# Nanobody mutants against an Asn/Gln amidotransferase domain

An aspartate on a helix gives this site its character: it lies beside a greasy groove, and the nanobody meets it with an arginine. The target is the Asn/Gln amidotransferase domain-containing protein from *Kandleria vitulina*, and the sequence used may be one domain of it.

Target sequence: MVQQLITKVQKDPKLLDQLTAHPTKTIEQLIGVDLPDEQVDEVIKKVLANVSTDKIGDVLGGLFKK

Starting nanobody (VHH) sequence: EVQLAESGGGLVEPGGSLRLSCAASGRSPFVIGRGWGRQAPGKQRELVATIAINGRLYEVDSVKGRFTISRDNAKNTVYLQMNSLKPEDTAVYYCNAVHLLHGYDYDISWGQGTQVTVSS

Predicted starting complex, target first:
Amino acid sequence: MVQQLITKVQKDPKLLDQLTAHPTKTIEQLIGVDLPDEQVDEVIKKVLANVSTDKIGDVLGGLFKK
Amino acid sequence: EVQLAESGGGLVEPGGSLRLSCAASGRSPFVIGRGWGRQAPGKQRELVATIAINGRLYEVDSVKGRFTISRDNAKNTVYLQMNSLKPEDTAVYYCNAVHLLHGYDYDISWGQGTQVTVSS
């Protein structure tokens, strides 16, 4: 279930951005399950930790380029 | 709504070591990095080190080889091991959390700070 989210988000950076805007709805749309709010946070953390994307690296790296 | 609590600051001689801790509480599902900044007297706050949610490390050159950032996910706690301390490391050290926002923007939450003083 979470692996399916990771795979989808890795292929489409727009989905990660959509997740930041509408986390519960985006999860339901992508995997067809309406998770309780307390589980949504844990799913998001797992996705963010396991997505191979330059977008997060660009944000964090940009903070240190002074 | 994340709350950050630093501890471990103090007075140390040049060449000494300190370990700072930062416990986080509250809801923070979009935190992509946890780390530390510092503010010396009369200077602007500067970032020091960050550990990304995927484990990647970032640090400023002035602390490379001397400071090590690590984490304990079970305790929701981040650590800064500071070795070979110099008087120029004297500052209030703030822990932080970097939040990912819509549009790939970011925001930074800061703790209250802990004083580190390296005596000359």
């Amino acid at each position: 279930m979470v692996q399916q989210l990771i795979t989808k988000v890795q292929k489409d950076p727009k989905l990660l951005d959509q997740l930041t805007a509408h986390p519960t709805k985006t999860i339901e749309q992508l995997i067809g399950v309406d998770l309780p709010d307390e589980q949504v946070d844990e799913v998001i953390k797992k996705v963010l930790a396991n997505v191979s994307t330059d977008k997060i690296g660009d944000v964090l790296g940009g903070l240190f380029k002074k | 709504e994340v709350q950050l609590a630093e501890s471990g600051g103090g007075l140390v001689e040049p060449g000494g070591s300190l370990r700072l801790s930062c416990a986080a509480s509250g809801r923070s599902p979009f935190v992509i990095g946890r780390g530390w900044g510092r503010q010396a007297p009369g200077k602007q706050r500067e970032l020091v080190a960050t550990i990304a949610i995927n484990g990647r490390l970032y640090e400023v050159d002035s602390v490379k080889g001397r400071f090590t950032i690590s984490r304990d996910n079970a305790k929701n706690t981040v650590y800064l091991q500071m070795n070979s301390l110099k008087p120029e490391d004297t500052a209030v050290y703030y822990c932080n959390a970097v939040h990912l926002l819509h549009g790939y923007d970011y925001d930074i939450s800061w703790g209250q700070g802990t004083q580190v003083t390296v005596s000359s």

Numbering runs sequentially along each chain shown, not by an antibody scheme. The aspartate is the target's Asp41. Around it, target helices offer leucines, isoleucines, valines and Phe64, with Asp17 and Thr20 adding polar edges. In the starting design, CDR1 covered the Leu19 to Ile44 side and reached Leu60, CDR2 lay over Leu48 and Phe64, and CDR3 ran from Leu63 to Asp17.

Structures and outcomes alike are calculated estimates, and only experiments could confirm them. Each mutant below was compared with the working design, meaning the best one so far.

## 1. Phenylalanine 30 to isoleucine

The binder's Phe30, in CDR1, lay against the target's Leu19, Thr20, Pro23 and Ile44. The single replacement exchanged its aromatic ring for a shorter, branched side chain.

The mutant came out behind in the prediction, and the starting design stayed in place. Ile30 kept Leu19, Thr20 and Ile44 but lost Pro23. Nearby, binder Arg27 gained a salt bridge with Asp37, while Pro29 let go of Asp41 and Ile44. The shorter side chain probably filled the greasy surface less well.

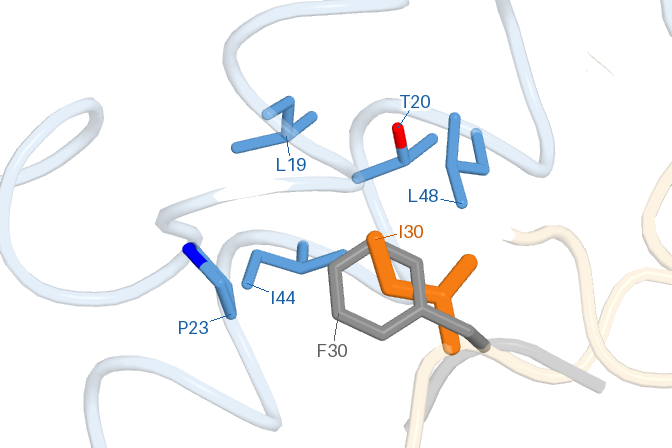
Phenylalanine 30 to isoleucine in the binder, old side chain gray and new one orange, with target residues Leu19, Thr20, Pro23, Ile44 and Leu48 in blue. These views use one predicted model apiece and draw its polar contacts as dashes; the discussion ignores those that don't recur across predictions.

## 2. Proline 29 to leucine, phenylalanine 30 to tryptophan, valine 98 to alanine

Two of these replacements were in CDR1, where Pro29 met the target's Asp41 and Ile44 and Phe30 met Leu19, Thr20, Pro23 and Ile44. The third was in CDR3, where Val98 rested on Leu60 and Leu63.

In the prediction, this triple mutant also came out behind, so it was set aside. Leu29 kept both of its partners. Trp30 gave up Pro23 for Leu48, and Ala98 had only marginal contact with Leu60 and Leu63. Binder His102 gained a side-chain hydrogen bond to the backbone of Asp17. Alanine's small size may have cost greasy contact, but the three effects cannot be separated.

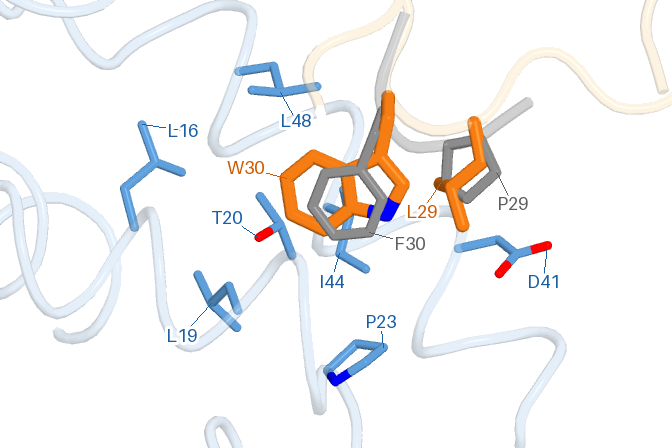
Phenylalanine 30 to tryptophan and proline 29 to leucine, with target residues Leu16, Leu19, Thr20, Pro23, Asp41, Ile44 and Leu48.

## 3. Serine 28 to alanine, leucine 101 to methionine, tyrosine 106 to serine

Binder Ser28, in CDR1, just grazed the target's Lys45. In CDR3, Leu101 made slight contact with Asp17 and Thr20, while Tyr106 lay firmly on Val59 and Leu63.

Here the prediction put the mutant ahead, and all three replacements were carried into the new working design. Ala28 had no lasting contact with the target, Met101 touched the same two residues as lightly as before, and Ser106 only brushed Val59 and Leu63. The interface had lost contact rather than gained it, so the contacts do not explain the result, nor do they show which replacement mattered.

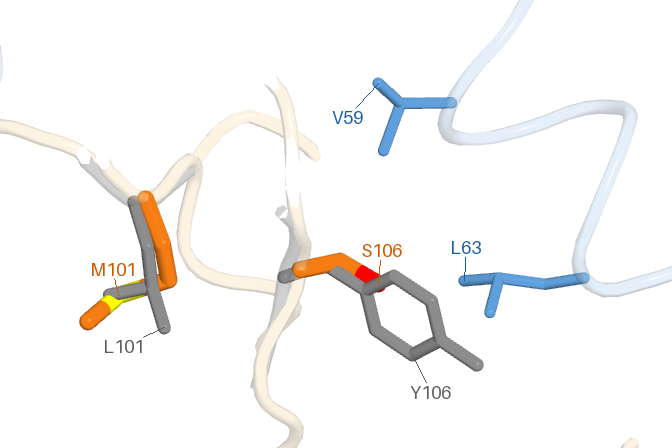
Tyrosine 106 to serine and leucine 101 to methionine, with target residues Val59 and Leu63.

## 4. Isoleucine 32 to threonine

Ile32, in the binder's CDR1, sat among the target's Leu48, Ile56, Val59 and Leu60. Threonine is similar in shape but carries a hydroxyl group.

This mutant fell behind the working design in the prediction and was not kept. Thr32 held on to Ile56 alone. A polar group is probably a poor match for such a greasy cluster.

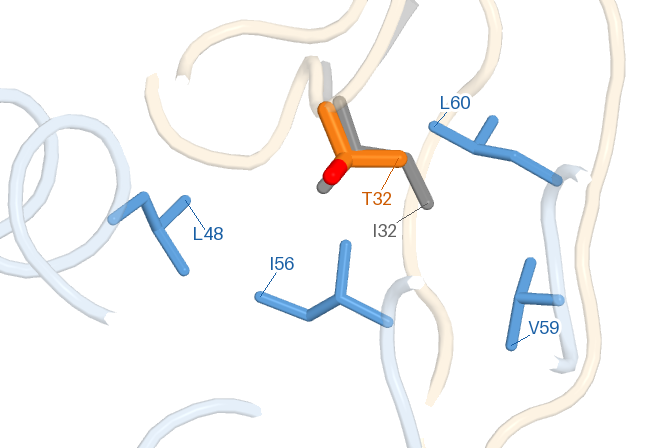
Isoleucine 32 to threonine, with target residues Leu48, Ile56, Val59 and Leu60.

## 5. Isoleucine 53 to leucine

In CDR2, binder Ile53 lay against the target's Leu48 and Ala49. The replacement moved a branch point in a side chain of the same size.

The two designs came out level in the prediction, and the working design was left unchanged. Leu53 touched the same two residues. Elsewhere, His102 gained a backbone hydrogen bond to Thr20, and Tyr104 gained contact with Pro13 and Val59. Equal size and greasiness probably made the two side chains interchangeable here.

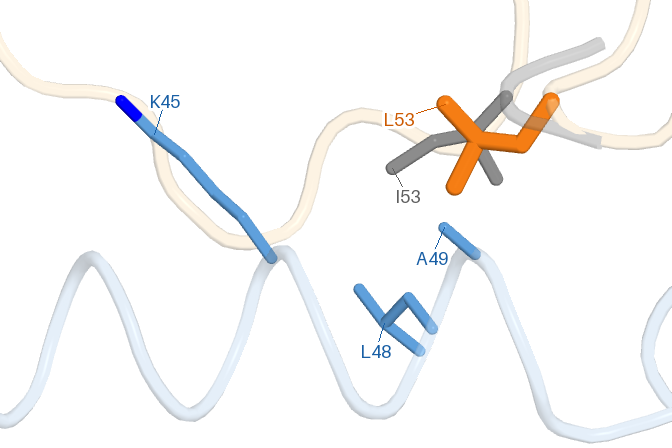
Isoleucine 53 to leucine, with target residues Lys45, Leu48 and Ala49.

## 6. Arginine 27 to alanine, glycine 103 to serine, tyrosine 104 to phenylalanine

Arg27, in the binder's CDR1, formed salt bridges with the target's Asp37 and Asp41. In CDR3, the backbone of Gly103 hydrogen-bonded to Asp17. Tyr104 lay on Leu16, Asp17 and Lys55, and its side chain hydrogen-bonded to the backbone of Pro13.

The triple mutant came out far behind in the prediction, leaving the working design as it was. Ala27 made no lasting contact. Ser103 kept the backbone hydrogen bond, and Phe104 kept its neighbors but lost the bond to Pro13. Pro29 also lost Asp41 and Ile44, and His102 lost Ala21. Losing the positive charge opposite two aspartates is a likely contributor, though the replacements came together.

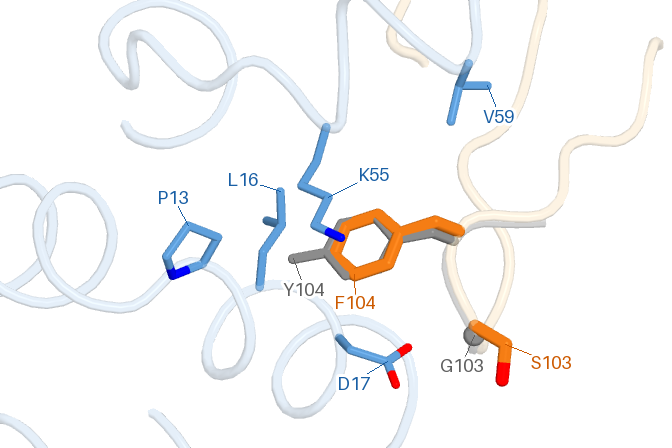
Tyrosine 104 to phenylalanine and glycine 103 to serine, with target residues Pro13, Leu16, Asp17, Lys55 and Val59.

## 7. Phenylalanine 30 to histidine, valine 98 to aspartate, leucine 100 to isoleucine

Binder Phe30 still covered the target's Leu19, Thr20, Pro23 and Ile44. In CDR3, Val98 rested on Leu60 and Leu63, and Leu100 on Leu16 and Thr20.

A long way behind is where the prediction placed this mutant, and nothing was carried forward. The model found no dependable placement for it, so new contacts cannot be read. The negative charge of Asp98 beside two leucines may have hurt, but no single replacement can be blamed.

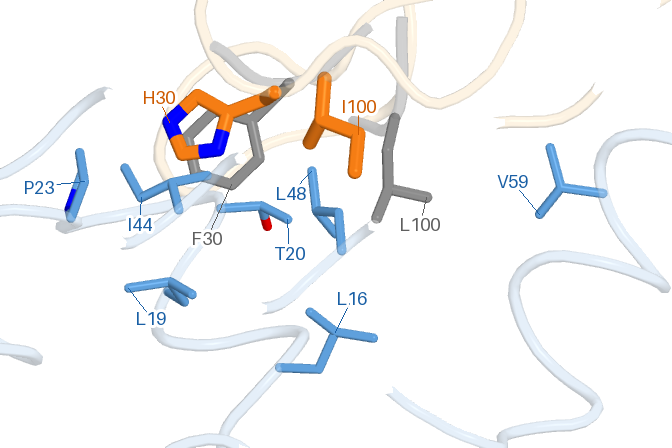
Phenylalanine 30 to histidine and leucine 100 to isoleucine, the mutant laid onto the earlier design's pose, with target residues Leu16, Leu19, Thr20, Pro23, Ile44, Leu48 and Val59.

## 8. Arginine 27 to tyrosine, phenylalanine 30 to aspartate, glycine 33 to glutamine

All three positions are in the binder's CDR1. Arg27 paired with the target's Asp37 and Asp41, Phe30 covered Leu19, Thr20, Pro23 and Ile44, and Gly33 lay close to Leu60 with little contact.

The prediction had this mutant far behind as well, and the working design stood. Again, the modelled complex was too uncertain to give contacts. The changes took a positive charge away from an acidic patch and added a negative one nearby, which probably worked against binding, but their shares are unknown.

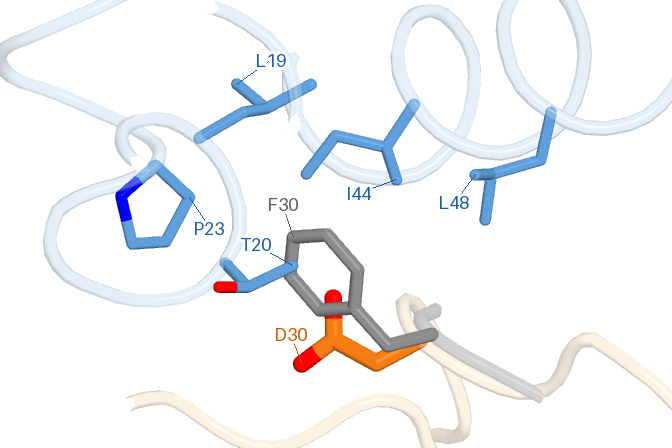
Phenylalanine 30 to aspartate, the mutant laid onto the earlier design's pose, with target residues Leu19, Thr20, Pro23, Ile44 and Leu48.

## 9. Glycine 33 to phenylalanine

Gly33, in the binder's CDR1, has no side chain and made only faint contact with the target's Leu60. This replacement put a large aromatic ring there, with no other change.

The mutant trailed the working design by a wide margin in the prediction and was dropped. No reliable pose emerged, so there are no new contacts to describe. The likeliest reason is bulk: the position probably has no room for a ring.

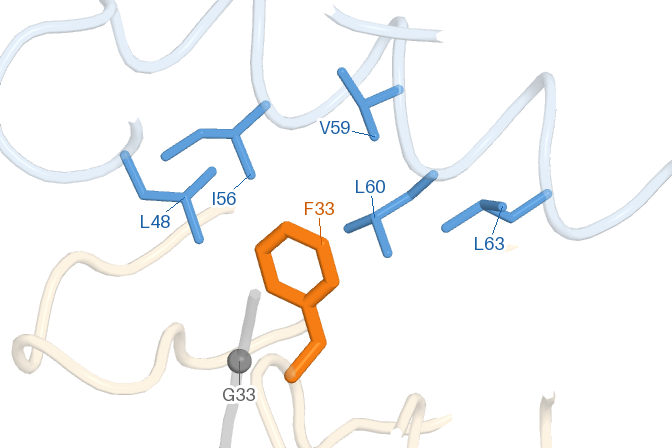
Glycine 33 to phenylalanine, with target residues Leu48, Ile56, Val59, Leu60 and Leu63.

## 10. Glutamate 59 to aspartate

Glu59, in the binder's CDR2, just reached the target's Phe64. Aspartate keeps the negative charge on a side chain one carbon shorter.

Neither design led in the prediction, and the working design was retained. Asp59 had the same slight contact with Phe64. With the charge unchanged and so little contact at stake, a neutral result is unsurprising.

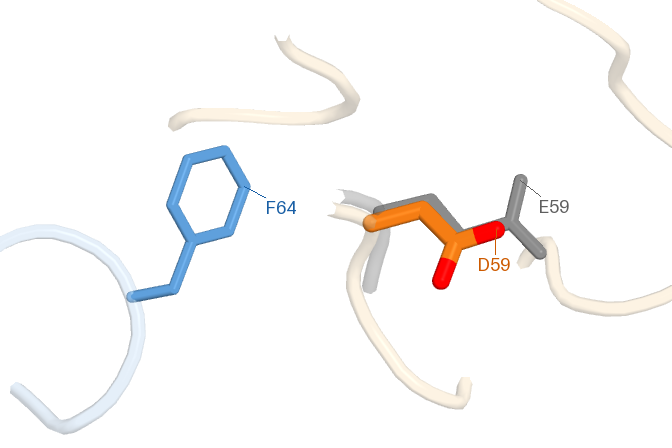
Glutamate 59 to aspartate, with target residue Phe64.

## 11. Phenylalanine 30 to methionine

Phe30 of the binder still lay on the target's Leu19, Thr20, Pro23 and Ile44. Methionine is also greasy, but its chain is long, flexible and not aromatic.

The mutant came out ahead in the prediction, and Met30 entered the working design. It touched Leu19, Pro23 and Leu48, giving up Thr20 and Ile44. Tyr104 gained a side-chain hydrogen bond to the backbone of Asp17, while Ile32 lost Leu48. Methionine's flexibility may have suited the groove, though contacts were exchanged more than added.

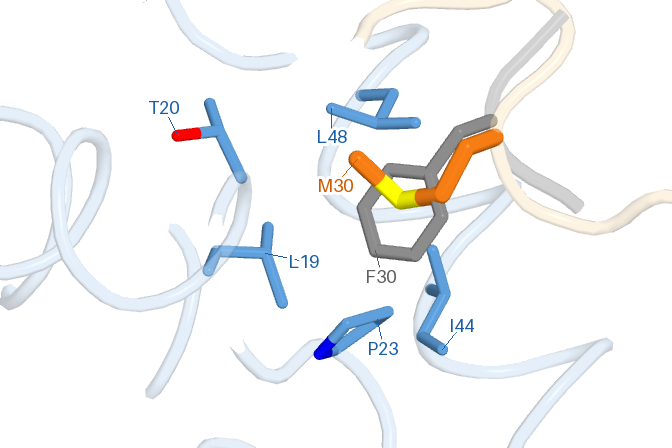
Phenylalanine 30 to methionine, with target residues Leu19, Thr20, Pro23, Ile44 and Leu48.

## 12. Proline 29 to leucine, methionine 30 to phenylalanine, methionine 101 to leucine

In the binder's CDR1, Pro29 met the target's Asp41 and Ile44, and Met30 met Leu19, Pro23 and Leu48. Met101, in CDR3, lightly touched Thr20. Two of the replacements restored starting residues.

Far behind once more in the prediction, this mutant left the working design unchanged. Leu29 kept only Asp41. Phe30 touched Leu19, Thr20, Pro23, Ile44 and Leu48, and Leu101 had slight contact with Asp17 and Thr20. Ile32 regained Leu48, Leu100 gained Leu16, and the His102 side chain gained a hydrogen bond to the Asp17 backbone. Against that, Arg27 lost its salt bridge with Asp37, and Tyr104 lost its hydrogen bond to the Asp17 backbone. The weaker charge pairing may have contributed, but no one replacement can be singled out.

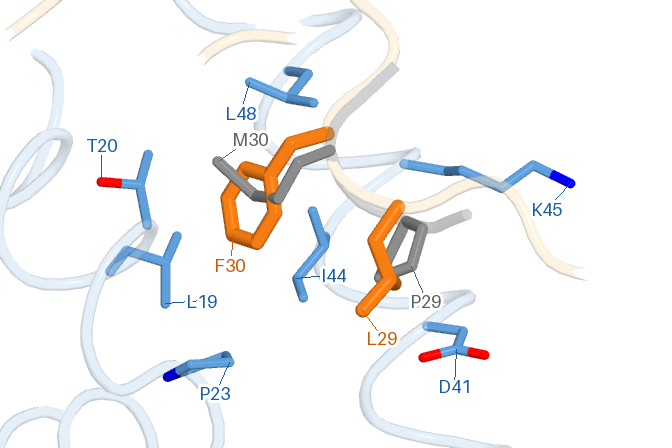
Methionine 30 to phenylalanine and proline 29 to leucine, with target residues Leu19, Thr20, Pro23, Asp41, Ile44, Lys45 and Leu48.

## 13. Arginine 27 to valine

Arg27 of the binder held salt bridges with the target's Asp37 and Asp41. This replacement, made alone, put a short, uncharged side chain in its place.

The prediction placed the mutant far behind, and Arg27 was retained. Val27 lay against Glu38 instead. Pro29 lost Asp41 and Ile44, and Ile108 lost Leu63. Valine has no charge to offer the two aspartates, which probably accounts for much of the drop.

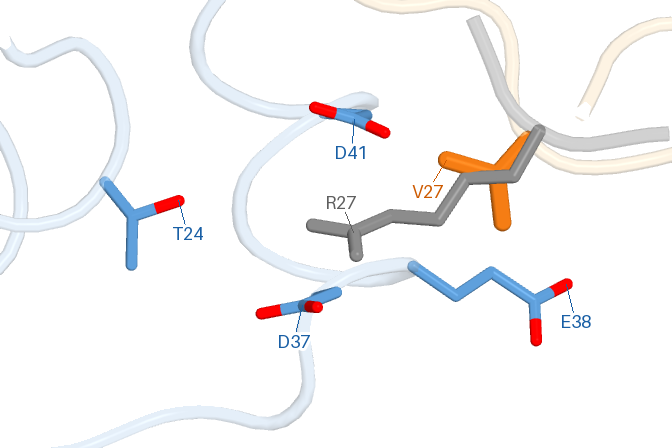
Arginine 27 to valine, with target residues Thr24, Asp37, Glu38 and Asp41.

## 14. Isoleucine 32 to valine, glutamate 59 to threonine, glycine 103 to serine

Binder Ile32 lay on the target's Ile56, Val59 and Leu60, Glu59 was just in reach of Phe64, and the Gly103 backbone hydrogen-bonded to Thr20.

This combination came out behind in the prediction and was not adopted. Val32 kept only Ile56, Thr59 stayed at the margin of Phe64, and Ser103 lost the hydrogen bond, with just slight contact to Asp17 and Thr20. Leu100 gained Ile56, but Arg27 lost its packing against Asp41, and Val60 lost Phe64. Valine's smaller size may explain part of the loss, but the replacements were not tested apart.

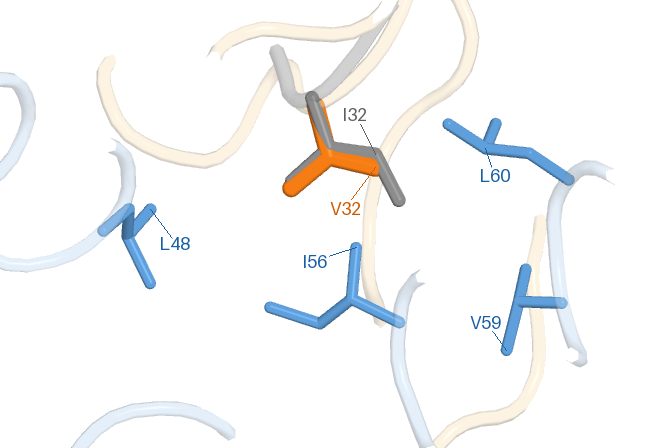
Isoleucine 32 to valine, with target residues Leu48, Ile56, Val59 and Leu60.

## 15. Glycine 103 to glutamate

The backbone of Gly103, in the binder's CDR3, hydrogen-bonded to the target's Thr20. The replacement added a long, negatively charged side chain.

On the predicted ranking the mutant came out behind, and glycine stayed. The backbone of Glu103 hydrogen-bonded to Asp17 instead of Thr20. Placing a negative charge near Asp17 was probably unfavorable.

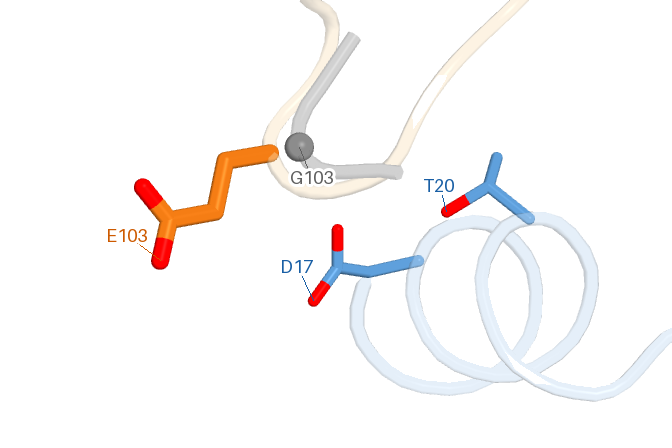
Glycine 103 to glutamate, with target residues Asp17 and Thr20.

## 16. Valine 98 to phenylalanine, tyrosine 104 to phenylalanine, serine 106 to glutamate

All three positions are in the binder's CDR3. Val98 rested on the target's Leu60 and Leu63, and Ser106 grazed Val59 and Leu63. Tyr104 lay on Leu16, Asp17, Thr20 and Lys55, and its side chain hydrogen-bonded to both the backbone and the side chain of Asp17.

The prediction put this mutant far behind, so the working design held. Phe98 kept both leucines, and Glu106 made firmer contact with Val59 and Leu63. Phe104 kept its four neighbors but neither hydrogen bond, and Ile108 lost Leu63. Phenylalanine lacks tyrosine's hydroxyl, a plausible part of the loss, though the three changes are entangled.

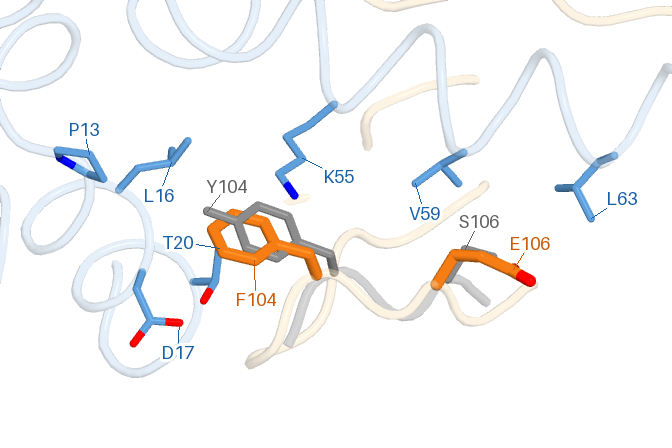
Tyrosine 104 to phenylalanine and serine 106 to glutamate, with target residues Pro13, Leu16, Asp17, Thr20, Lys55, Val59 and Leu63.

## 17. Glycine 33 to arginine

Gly33, in the binder's CDR1, still made only faint contact with the target's Leu60. Here it received a long, positively charged side chain, again as the only change.

The mutant came out far behind in the prediction and was discarded. It had no trustworthy pose, so its contacts remain unknown. As with phenylalanine, the size of the side chain is the likely problem.

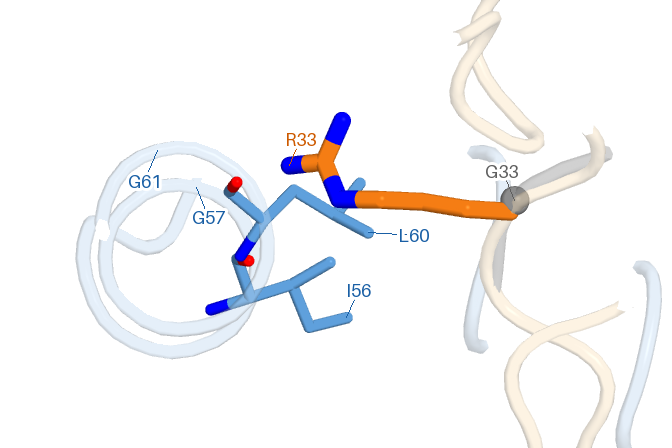
Glycine 33 to arginine, the mutant laid onto the earlier design's pose, with target residues Ile56, Gly57, Leu60 and Gly61.

## 18. Serine 106 to isoleucine

Ser106, in the binder's CDR3, touched the target's Val59 and Leu63 only lightly. Isoleucine offered a larger, greasy side chain for the same two residues.

Despite that match, the mutant came out behind in the prediction, and Ser106 stayed. Ile106 did lie firmly on Val59 and Leu63. However, Ile32 lost Val59, Ile108 lost Leu63, and Tyr104 lost its hydrogen bond to the Asp17 backbone. The added bulk probably disturbed neighbors that were already using this surface.

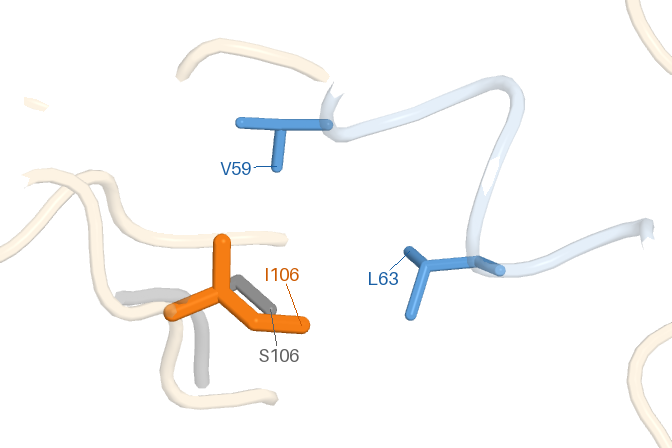
Serine 106 to isoleucine, with target residues Val59 and Leu63.

## The final design

The best design overall was the mutant from trial 11, predicted to be better than the start. It carries four replacements: serine 28 to alanine, phenylalanine 30 to methionine, leucine 101 to methionine and tyrosine 106 to serine.

Final sequence: EVQLAESGGGLVEPGGSLRLSCAASGRAPMVIGRGWGRQAPGKQRELVATIAINGRLYEVDSVKGRFTISRDNAKNTVYLQMNSLKPEDTAVYYCNAVHLMHGYDSDISWGQGTQVTVSS

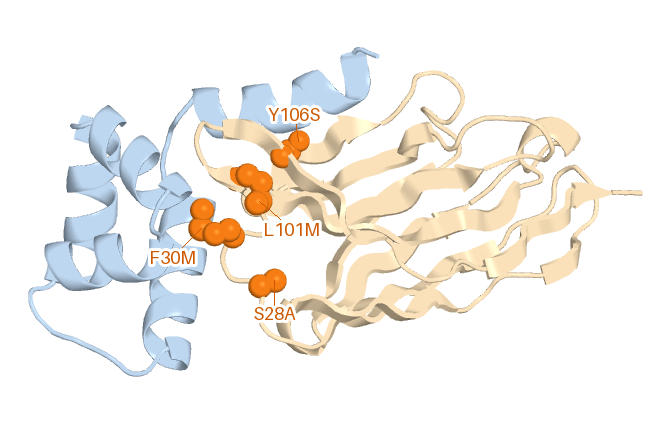
The whole final complex, target pale blue and binder pale orange, with the side chains that differ from the start shown as orange spheres.

## What this target wants from a binder

The predictions favor a positive charge at binder position 27, facing the target's Asp37 and Asp41. Valine alone was far behind there, and alanine and tyrosine fared no better within groups.

Position 30 needs a greasy side chain. Methionine was preferred to phenylalanine, and phenylalanine to isoleucine. Tryptophan, histidine and aspartate appeared only in losing groups. Position 32 favors isoleucine among Ile56, Val59 and Leu60: threonine was worse alone, and valine was worse in company. At position 53, isoleucine and leucine were equivalent.

Glycine is strongly favored at position 33, where two large side chains failed singly and glutamine failed in a group. It is also favored at 103, where glutamate was worse alone and serine appeared only in losing groups. Tyr104, with its hydrogen bonds to Asp17, looks worth keeping, although phenylalanine was never tested there by itself.

Position 106 shows that more contact is not always better: serine was preferred to isoleucine. Serine's advantage over tyrosine rests on a group of three. Proline 29 and valine 98 were changed only in losing groups, so keeping them is the cautious choice. Glutamate and aspartate were equivalent at 59.

In short, the predictions favor pairing the acidic patch with arginine, filling the groove with flexible or well-fitted greasy side chains, and avoiding bulk at the glycines and negative charge near Asp17.